A glutamate sits on a strand of this cupin, just ahead of a short alanine–proline loop, offering a binder a charged hydrogen-bond acceptor right beside a small nonpolar patch. The target is a cupin from the Terrabacteria group, possibly one domain of a larger protein, and the binder is a nanobody.

Target sequence: MIARLALERSPERSLRDAGLNPQRWSAGPHAVFAPHSHAHNKRLFVLRGRIRFNDEWLEAPDGIRIPAGFEHSAVAGDHGVECIEAFEERR

Starting nanobody: QVQLQESGGGLVQPGGSLRLSCAASGSTSGIYAMGWYRQAPGKQRELVAAIFKTGRKNYADSVKGRFTISRDNAKNTVYLQMNSLKPEDTAVYYCTAYDTKDFELYWGQGTQVTVSS

A model of the two together, with the target as the first chain:
Amino acid sequence: MIARLALERSPERSLRDAGLNPQRWSAGPHAVFAPHSHAHNKRLFVLRGRIRFNDEWLEAPDGIRIPAGFEHSAVAGDHGVECIEAFEERR
Amino acid sequence: QVQLQESGGGLVQPGGSLRLSCAASGSTSGIYAMGWYRQAPGKQRELVAAIFKTGRKNYADSVKGRFTISRDNAKNTVYLQMNSLKPEDTAVYYCTAYDTKDFELYWGQGTQVTVSS
């Protein structure tokens, strides 16, 4: 189940303070991310714009945690999206 | 950079109301979301309410139905109307702003709200 993350500092600092290695990425308007899963938990924050994960819209600076093995798809909003994410090395 | 100035805190009796204001100044064109956090003595800071550029609002369950966040974009000001106040609402309330130009969360200095007979 995707869980919402609280933000008390910048998204990048929040991930770095957790000991993770964040990576930024962006996608253009309406970009589609096909359903997939990954072996490790992932934390993601929206830096700019909007993106829908499964049935939930996120907009900056919303954050989520996606559990390992959880299938998810996404669609970028009308103005694209920029995100920052990091995989947790241990479950 | 973004500077935030809160006002409107004070002492109020249970059941009363207060309206907090927060004016943003400096480089404000990148502000995408504004909100309020609070921290009671001995407790962790918690999100109270947020308002996004799209107009979406988010509230903590403990304040839903009693608090209303609103925004005056012309003044770069966010408000928190707090009704039906309880002693449990006693805290320092912090204004925040999220800026998409630098991806930083900015914090005000805080304003004390005390709900006590």

All structures and binding effects here are computed, and none has been measured. Residues are numbered sequentially along each chain, without an antibody numbering scheme.

That glutamate is the target's Glu59. In the starting model, the nanobody's CDR1 and CDR2 loops gather around it, CDR3 reaches toward target Leu47 and Arg48, and the framework meets the backbone of target Leu7 and Glu8. Each step makes one change to the parent sequence, meaning the best nanobody so far, and is compared with it.

Step 1. What does Leu105→His do in CDR3?

Result: Predicted binding is weaker. Leucine rests against the target loop of Leu7, Glu8 and Arg9, while histidine keeps only the Arg9 contact. A polar ring seems a poorer match here than a branched hydrocarbon.

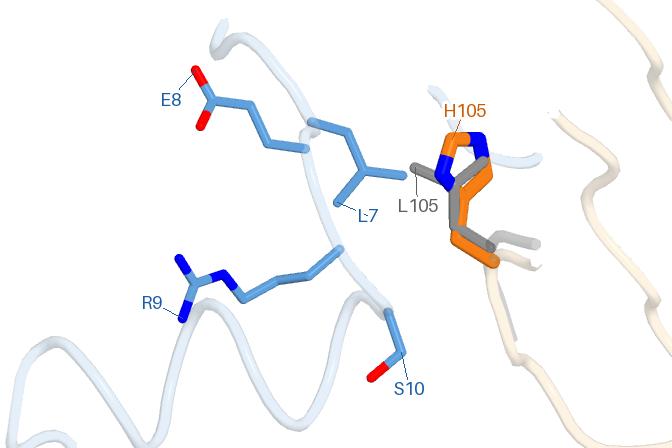
Leu105→His beside target Leu7, Glu8, Arg9 and Ser10, with the old side chain in gray, the new one in orange and target residues in blue. These views use one predicted model apiece and draw its polar contacts as dashes; some don't hold up in repeat predictions, and the text doesn't count them.

Step 2. How does Arg56→Trp fare in CDR2?

Result: The variant underperforms in silico. Arginine forms salt bridges with target Glu59 and Asp62, despite lying near the like-charged target Arg4. Tryptophan only grazes target Arg50 and Glu59. The lost charge pairing probably outweighs a new backbone hydrogen bond between binder Leu105 and target Arg9.

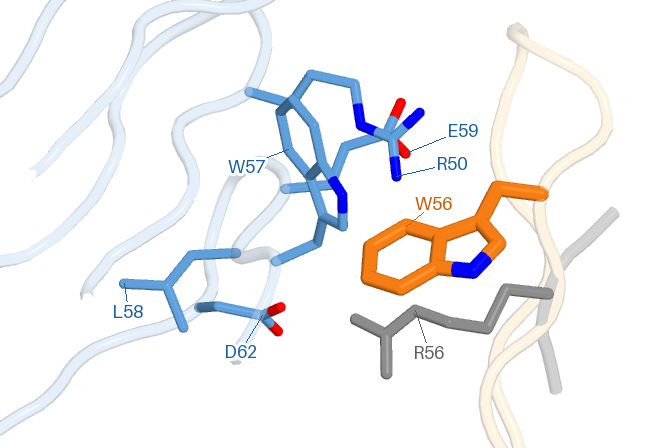
Arg56→Trp with target Arg50, Trp57, Glu59 and Asp62.

Step 3. What happens with Phe103→Gly in CDR3?

Result: Predicted binding is much weaker. The phenyl ring lies against target Arg24, Leu47, Arg48 and Glu82, a reminder that even charged residues offer carbon surfaces for packing. Glycine has no side chain to fill that space and merely brushes target Ser10 and Pro11. Binder Thr100 also loses its backbone hydrogen bond to target Arg48.

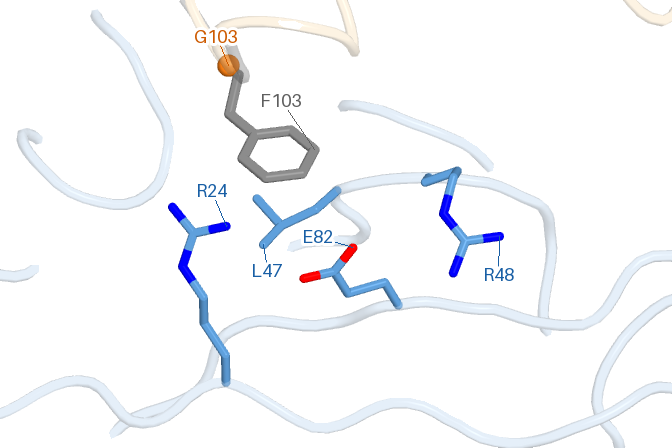
Phe103→Gly with target Arg24, Leu47, Arg48 and Glu82.

Step 4. And Phe103→His at the same position?

Result: It underperforms the parent sequence in silico. Histidine stays against target Leu47 and hydrogen-bonds to Arg24, but no longer covers Arg48 or Glu82. The backbone bond from binder Thr100 disappears again. A smaller, polar ring apparently does only part of phenylalanine's job.

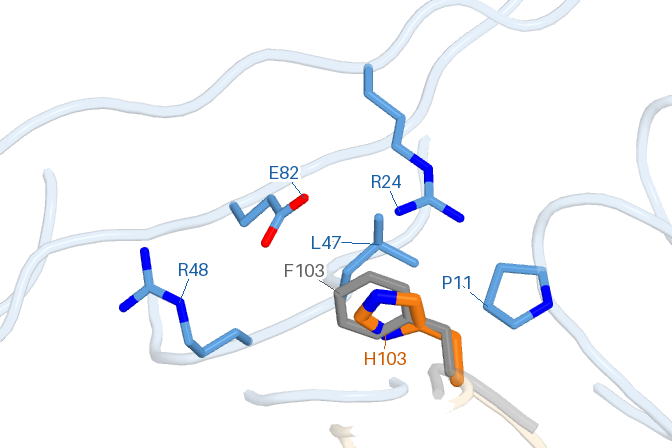
Phe103→His with target Pro11, Arg24, Leu47, Arg48 and Glu82.

Step 5. What comes of Thr100→Arg, also in CDR3?

Result: Binding is predicted to weaken. Threonine leans on target Arg48 and hydrogen-bonds to it through the backbone. The new arginine does neither, making only faint contact with target Leu47 and Arg48. Repulsion between the positive charges is a plausible cause.

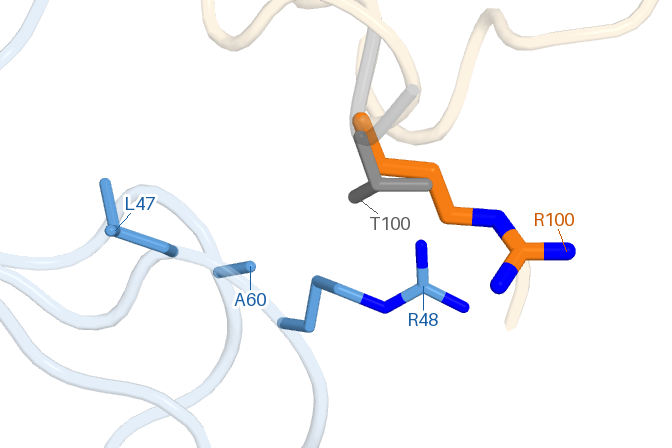
Thr100→Arg near target Leu47, Arg48 and Ala60.

Step 6. What about the opposite charge, Thr100→Glu?

Result: Predicted binding is about the same, and the parent sequence keeps threonine. Glutamate preserves the backbone bond to target Arg48 and replaces threonine's packing with a salt bridge. That may be an even trade, since charges must shed some water to pair up.

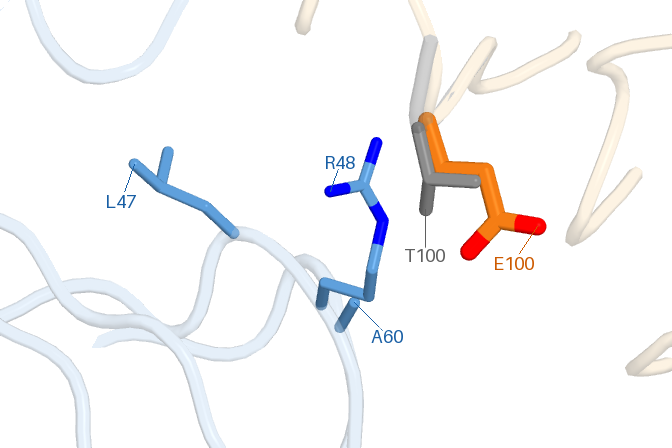
Thr100→Glu near target Leu47, Arg48 and Ala60.

Step 7. How does Leu105→Tyr compare?

Result: The parent sequence outperforms it in silico. Tyrosine contacts target Leu7 and Arg9 and reaches Pro61, but gives up Glu8. Elsewhere, target Arg48 loses both its bond to the binder's Thr100 backbone and its packing with binder Phe103, suggesting that the larger ring nudges the rest of CDR3 aside.

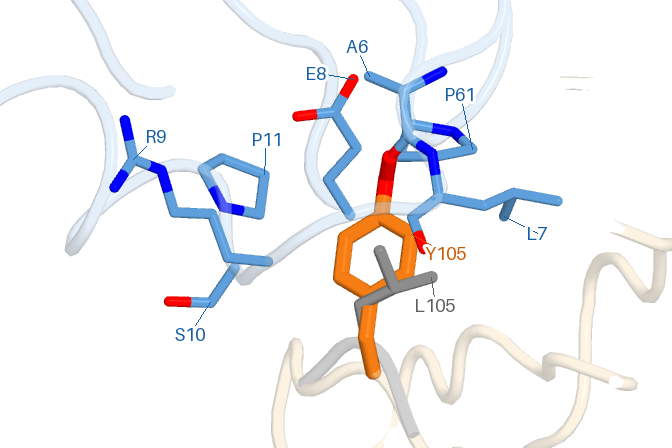
Leu105→Tyr with the target's Ala6–Pro11 stretch and Pro61.

Step 8. What is the effect of Tyr98→Leu in CDR3?

Result: Predicted binding is far weaker. Tyrosine nestles against target Pro11, Ala60 and Pro61 and hydrogen-bonds to the backbone of target Leu47. With leucine, the nanobody cannot be placed reliably on the target. A nonpolar side chain alone does not appear to be enough.

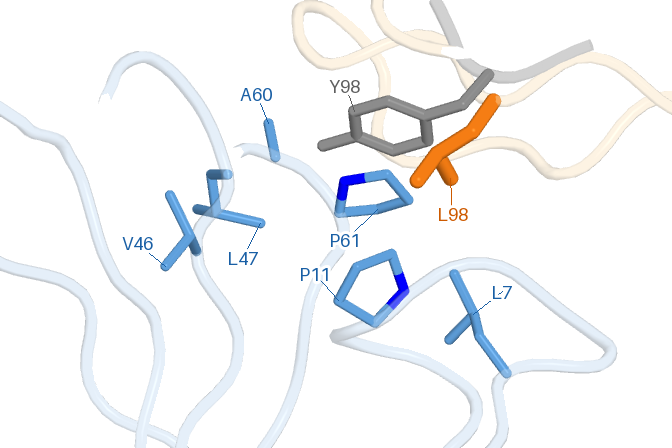
Tyr98→Leu, overlaid on the parent's pose, with target Pro11, Leu47, Ala60 and Pro61.

Step 9. Where does Arg56→Lys lead?

Result: Lysine underperforms in silico. Although still positive, it loses the salt bridges to target Glu59 and Asp62 and sits near the like-charged Arg50. Binder Glu104 gains contact with target Ser10, and binder Leu105 a backbone bond to target Arg9, without making up the difference. Arginine's reach and forked tip probably matter along with its charge.

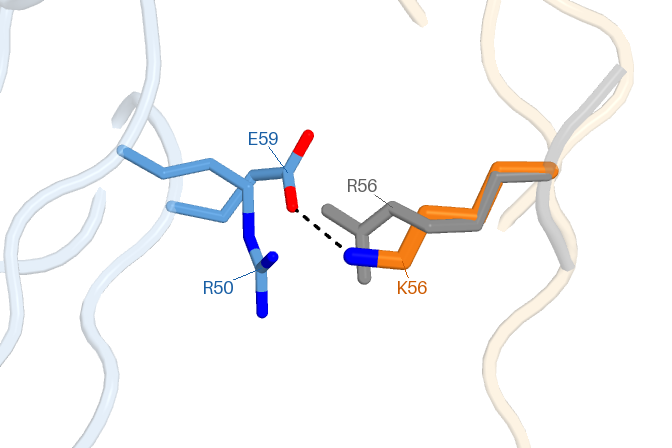
Arg56→Lys near target Arg50 and Glu59, with the parent overlaid on the variant's pose.

Step 10. What does Tyr98→Ser do?

Result: Predicted binding falls sharply, and no dependable bound arrangement emerges. Serine retains a hydroxyl, but is probably too short to reach the target's Leu47 backbone, and it has no ring to lay against target Ala60 and Pro61.

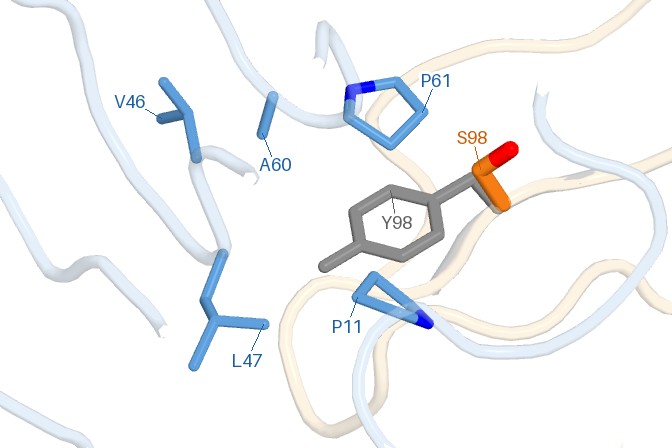
Tyr98→Ser, overlaid on the parent's pose, with target Pro11, Val46, Leu47, Ala60 and Pro61.

Step 11. How does Ala33→Ile play out in CDR1?

Result: Modelled binding is weaker. Both side chains only skim target Ala60 and Pro61, but the surroundings shift. Binder Arg45 gains a salt bridge to target Glu8, binder Asn58 a hydrogen bond to target Glu59, and binder Glu104 contact with target Ser10. Meanwhile binder Tyr32 loses its hold on target Glu59 and Ala60, which may cost more than those gains return.

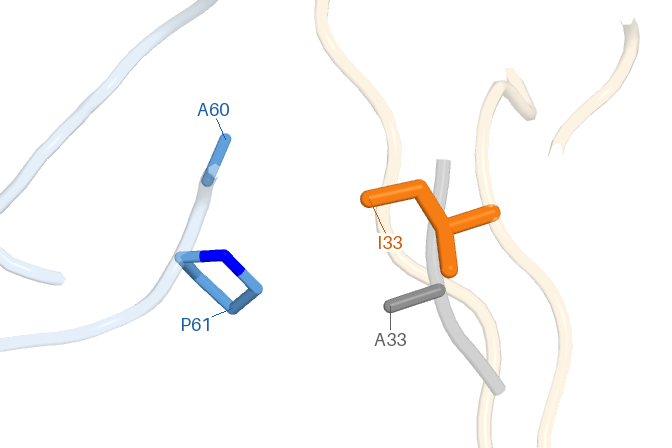
Ala33→Ile beside target Ala60 and Pro61.

Step 12. What follows from Tyr98→Arg?

Result: It underperforms by a wide margin in silico. The modelled complex is too uncertain to read contacts from. Arginine is long and can donate hydrogen bonds, but its charge likely suits the target's alanine and proline surface poorly.

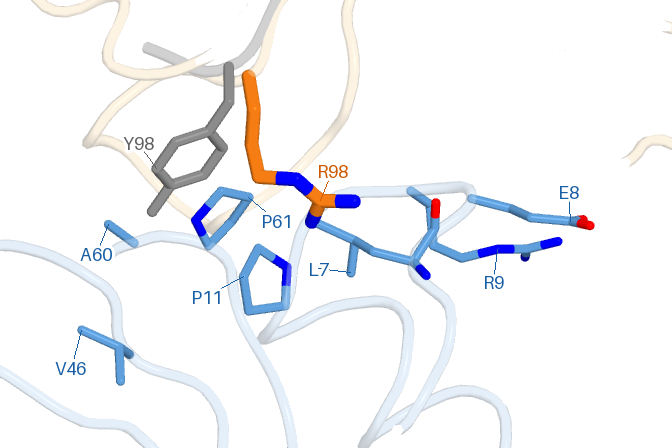
Tyr98→Arg, overlaid on the parent's pose, with target Leu7, Glu8, Arg9, Pro11, Ala60 and Pro61.

Step 13. How about Leu105→Pro?

Result: Predicted binding is much weaker. Where leucine lay along target Leu7, Glu8 and Arg9, proline leaves the nanobody without a trustworthy placement. Its ring restricts the backbone and removes an amide hydrogen, so it may distort this end of CDR3.

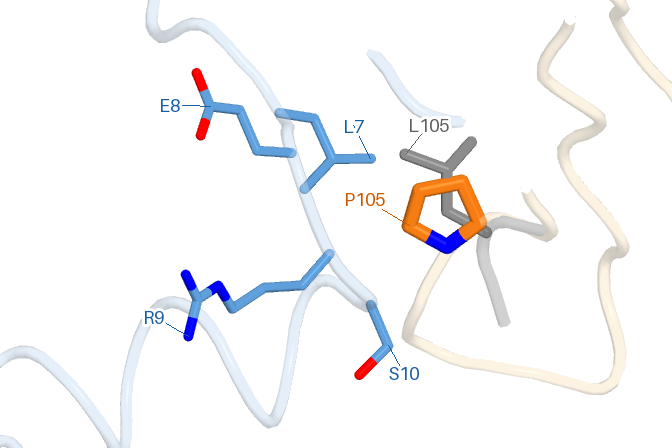
Leu105→Pro, overlaid on the parent's pose, with target Leu7, Glu8, Arg9 and Ser10.

Step 14. What happens with Phe52→Tyr in CDR2?

Result: Predicted binding is stronger, and Tyr52 enters the parent sequence. Phenylalanine covers target Glu59, Ala60 and Pro61. Tyrosine keeps Glu59 and Ala60, exchanges Pro61 for Asp62, and hydrogen-bonds to that aspartate. The gain likely comes from offering the carboxylate a donor while retaining the ring.

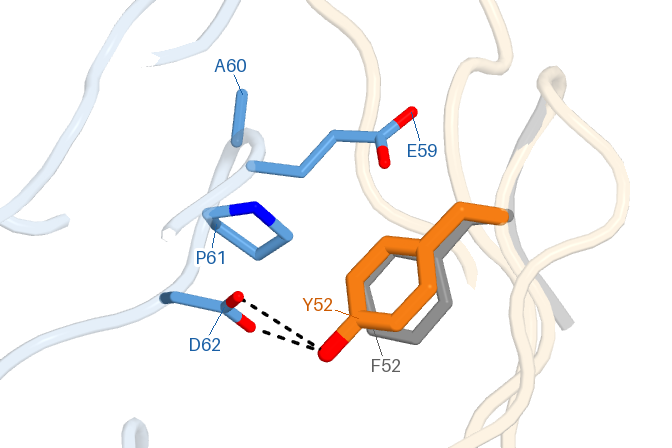
Phe52→Tyr with target Glu59, Ala60, Pro61 and Asp62.

Step 15. How does Tyr98→Asn fare in this new parent sequence?

Result: It underperforms heavily in silico, with no credible docking arrangement. Asparagine can form hydrogen bonds, but presumably cannot reach the target's Leu47 backbone while also covering Ala60 and Pro61, as tyrosine does.

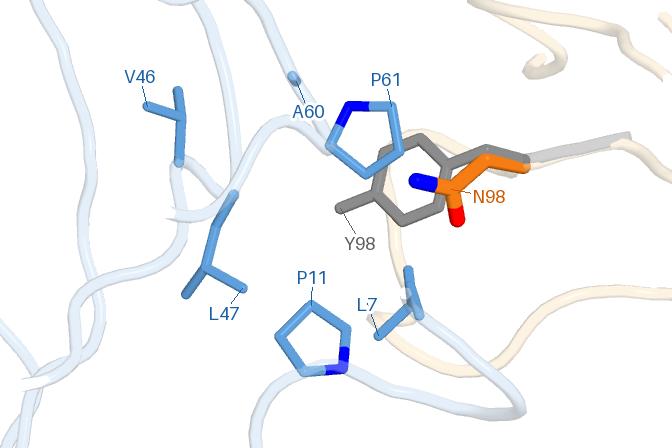
Tyr98→Asn, overlaid on the parent's pose, with target Pro11, Leu47, Ala60 and Pro61.

Step 16. What is the effect of Glu104→Gln in CDR3?

Result: The variant outperforms in silico and becomes the parent sequence. The change removes a negative charge, yet either residue only brushes target Arg9 and Ser10. Farther away, binder Arg56 gains packing against target Trp57 and loses its salt bridge to Asp62. These contacts do not clearly explain the improvement.

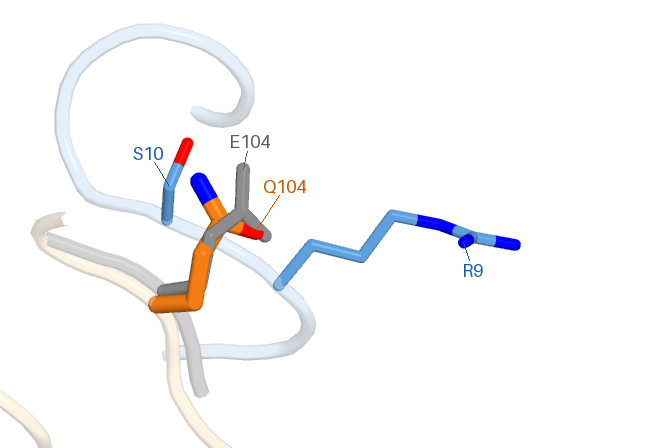
Glu104→Gln beside target Arg9 and Ser10.

Step 17. What comes of Tyr32→Leu in CDR1?

Result: Binding is predicted to be far weaker. Tyrosine hydrogen-bonds to target Glu59 and rests on Ala60, whereas leucine cannot make that bond and hardly reaches Ala60. Binder Tyr52 also loses packing with target Ala60 and Asp62, as does binder Arg56 with target Trp57. Tyr32 may therefore help seat CDR2 as well.

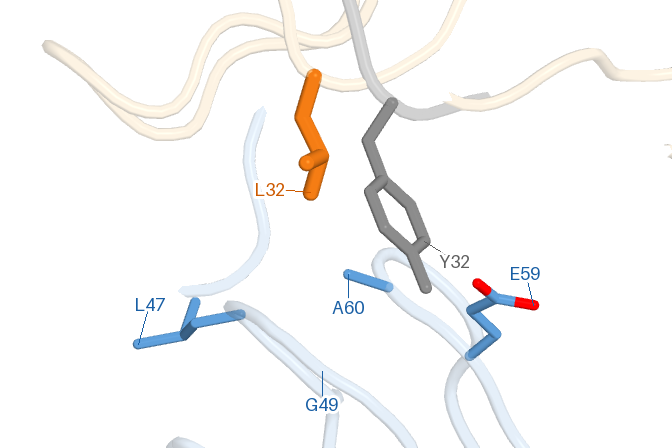
Tyr32→Leu with target Leu47, Gly49, Glu59 and Ala60.

Step 18. What does Thr100→Glu do with Tyr52 and Gln104 in place?

Result: This time predicted binding is stronger, and the change is kept. Glutamate retains the backbone hydrogen bond to target Arg48, but shows neither threonine's packing nor the salt bridge of step 6. Longer-range attraction to Arg48 could contribute, though the contacts do not reveal why the same change now helps.

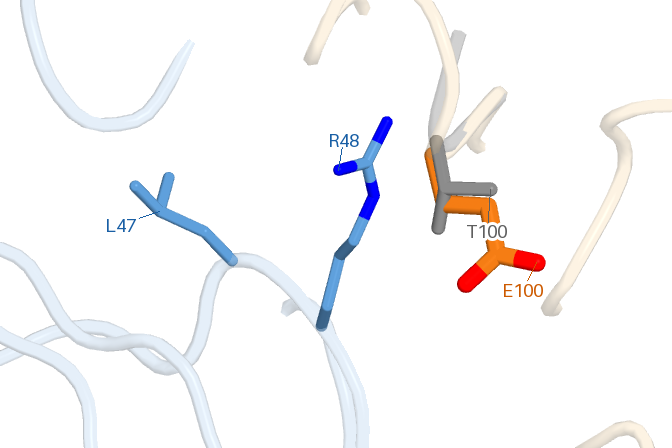
Thr100→Glu beside target Leu47 and Arg48.

The best design overall carries Phe52→Tyr + Thr100→Glu + Glu104→Gln. It far outperforms the starting nanobody in silico, and its interface is modelled with confidence.

Final nanobody: QVQLQESGGGLVQPGGSLRLSCAASGSTSGIYAMGWYRQAPGKQRELVAAIYKTGRKNYADSVKGRFTISRDNAKNTVYLQMNSLKPEDTAVYYCTAYDEKDFQLYWGQGTQVTVSS

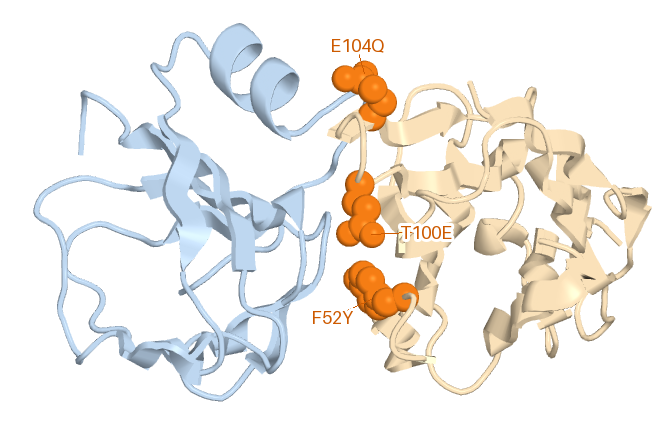
The whole final complex, with the target in pale blue, the binder in pale orange and the side chains of Tyr52, Glu100 and Gln104 as orange spheres.

So what does this cupin want from a binder? Around target Glu59 through Asp62, the predictions favor aromatic rings that also donate hydrogen bonds. Binder Tyr32 bonds to target Glu59, binder Tyr52 to target Asp62, and binder Tyr98 to the target's Leu47 backbone, each while resting on target Ala60. They also favor arginine at binder position 56, which pairs with both target Glu59 and Asp62 again in the final model.

In CDR3, the predictions favor phenylalanine at 103 against target Arg24, Leu47 and Arg48, and leucine at 105 along the target's Leu7–Arg9 loop. Glutamine is preferred to glutamate at 104, and with Tyr52 and Gln104 present, glutamate is preferred at 100, its backbone still bonded to target Arg48. Binder Tyr37, Thr54 and Trp107 supply further hydrogen bonds, although no step tests them.

The predictions argue most strongly against replacing binder Tyr98, swapping Tyr32 for leucine, stripping the ring from position 103 or putting proline at 105. They also disfavor arginine at 100, isoleucine's extra bulk at 33, polar rings at 103 or 105, and lysine or tryptophan in place of Arg56.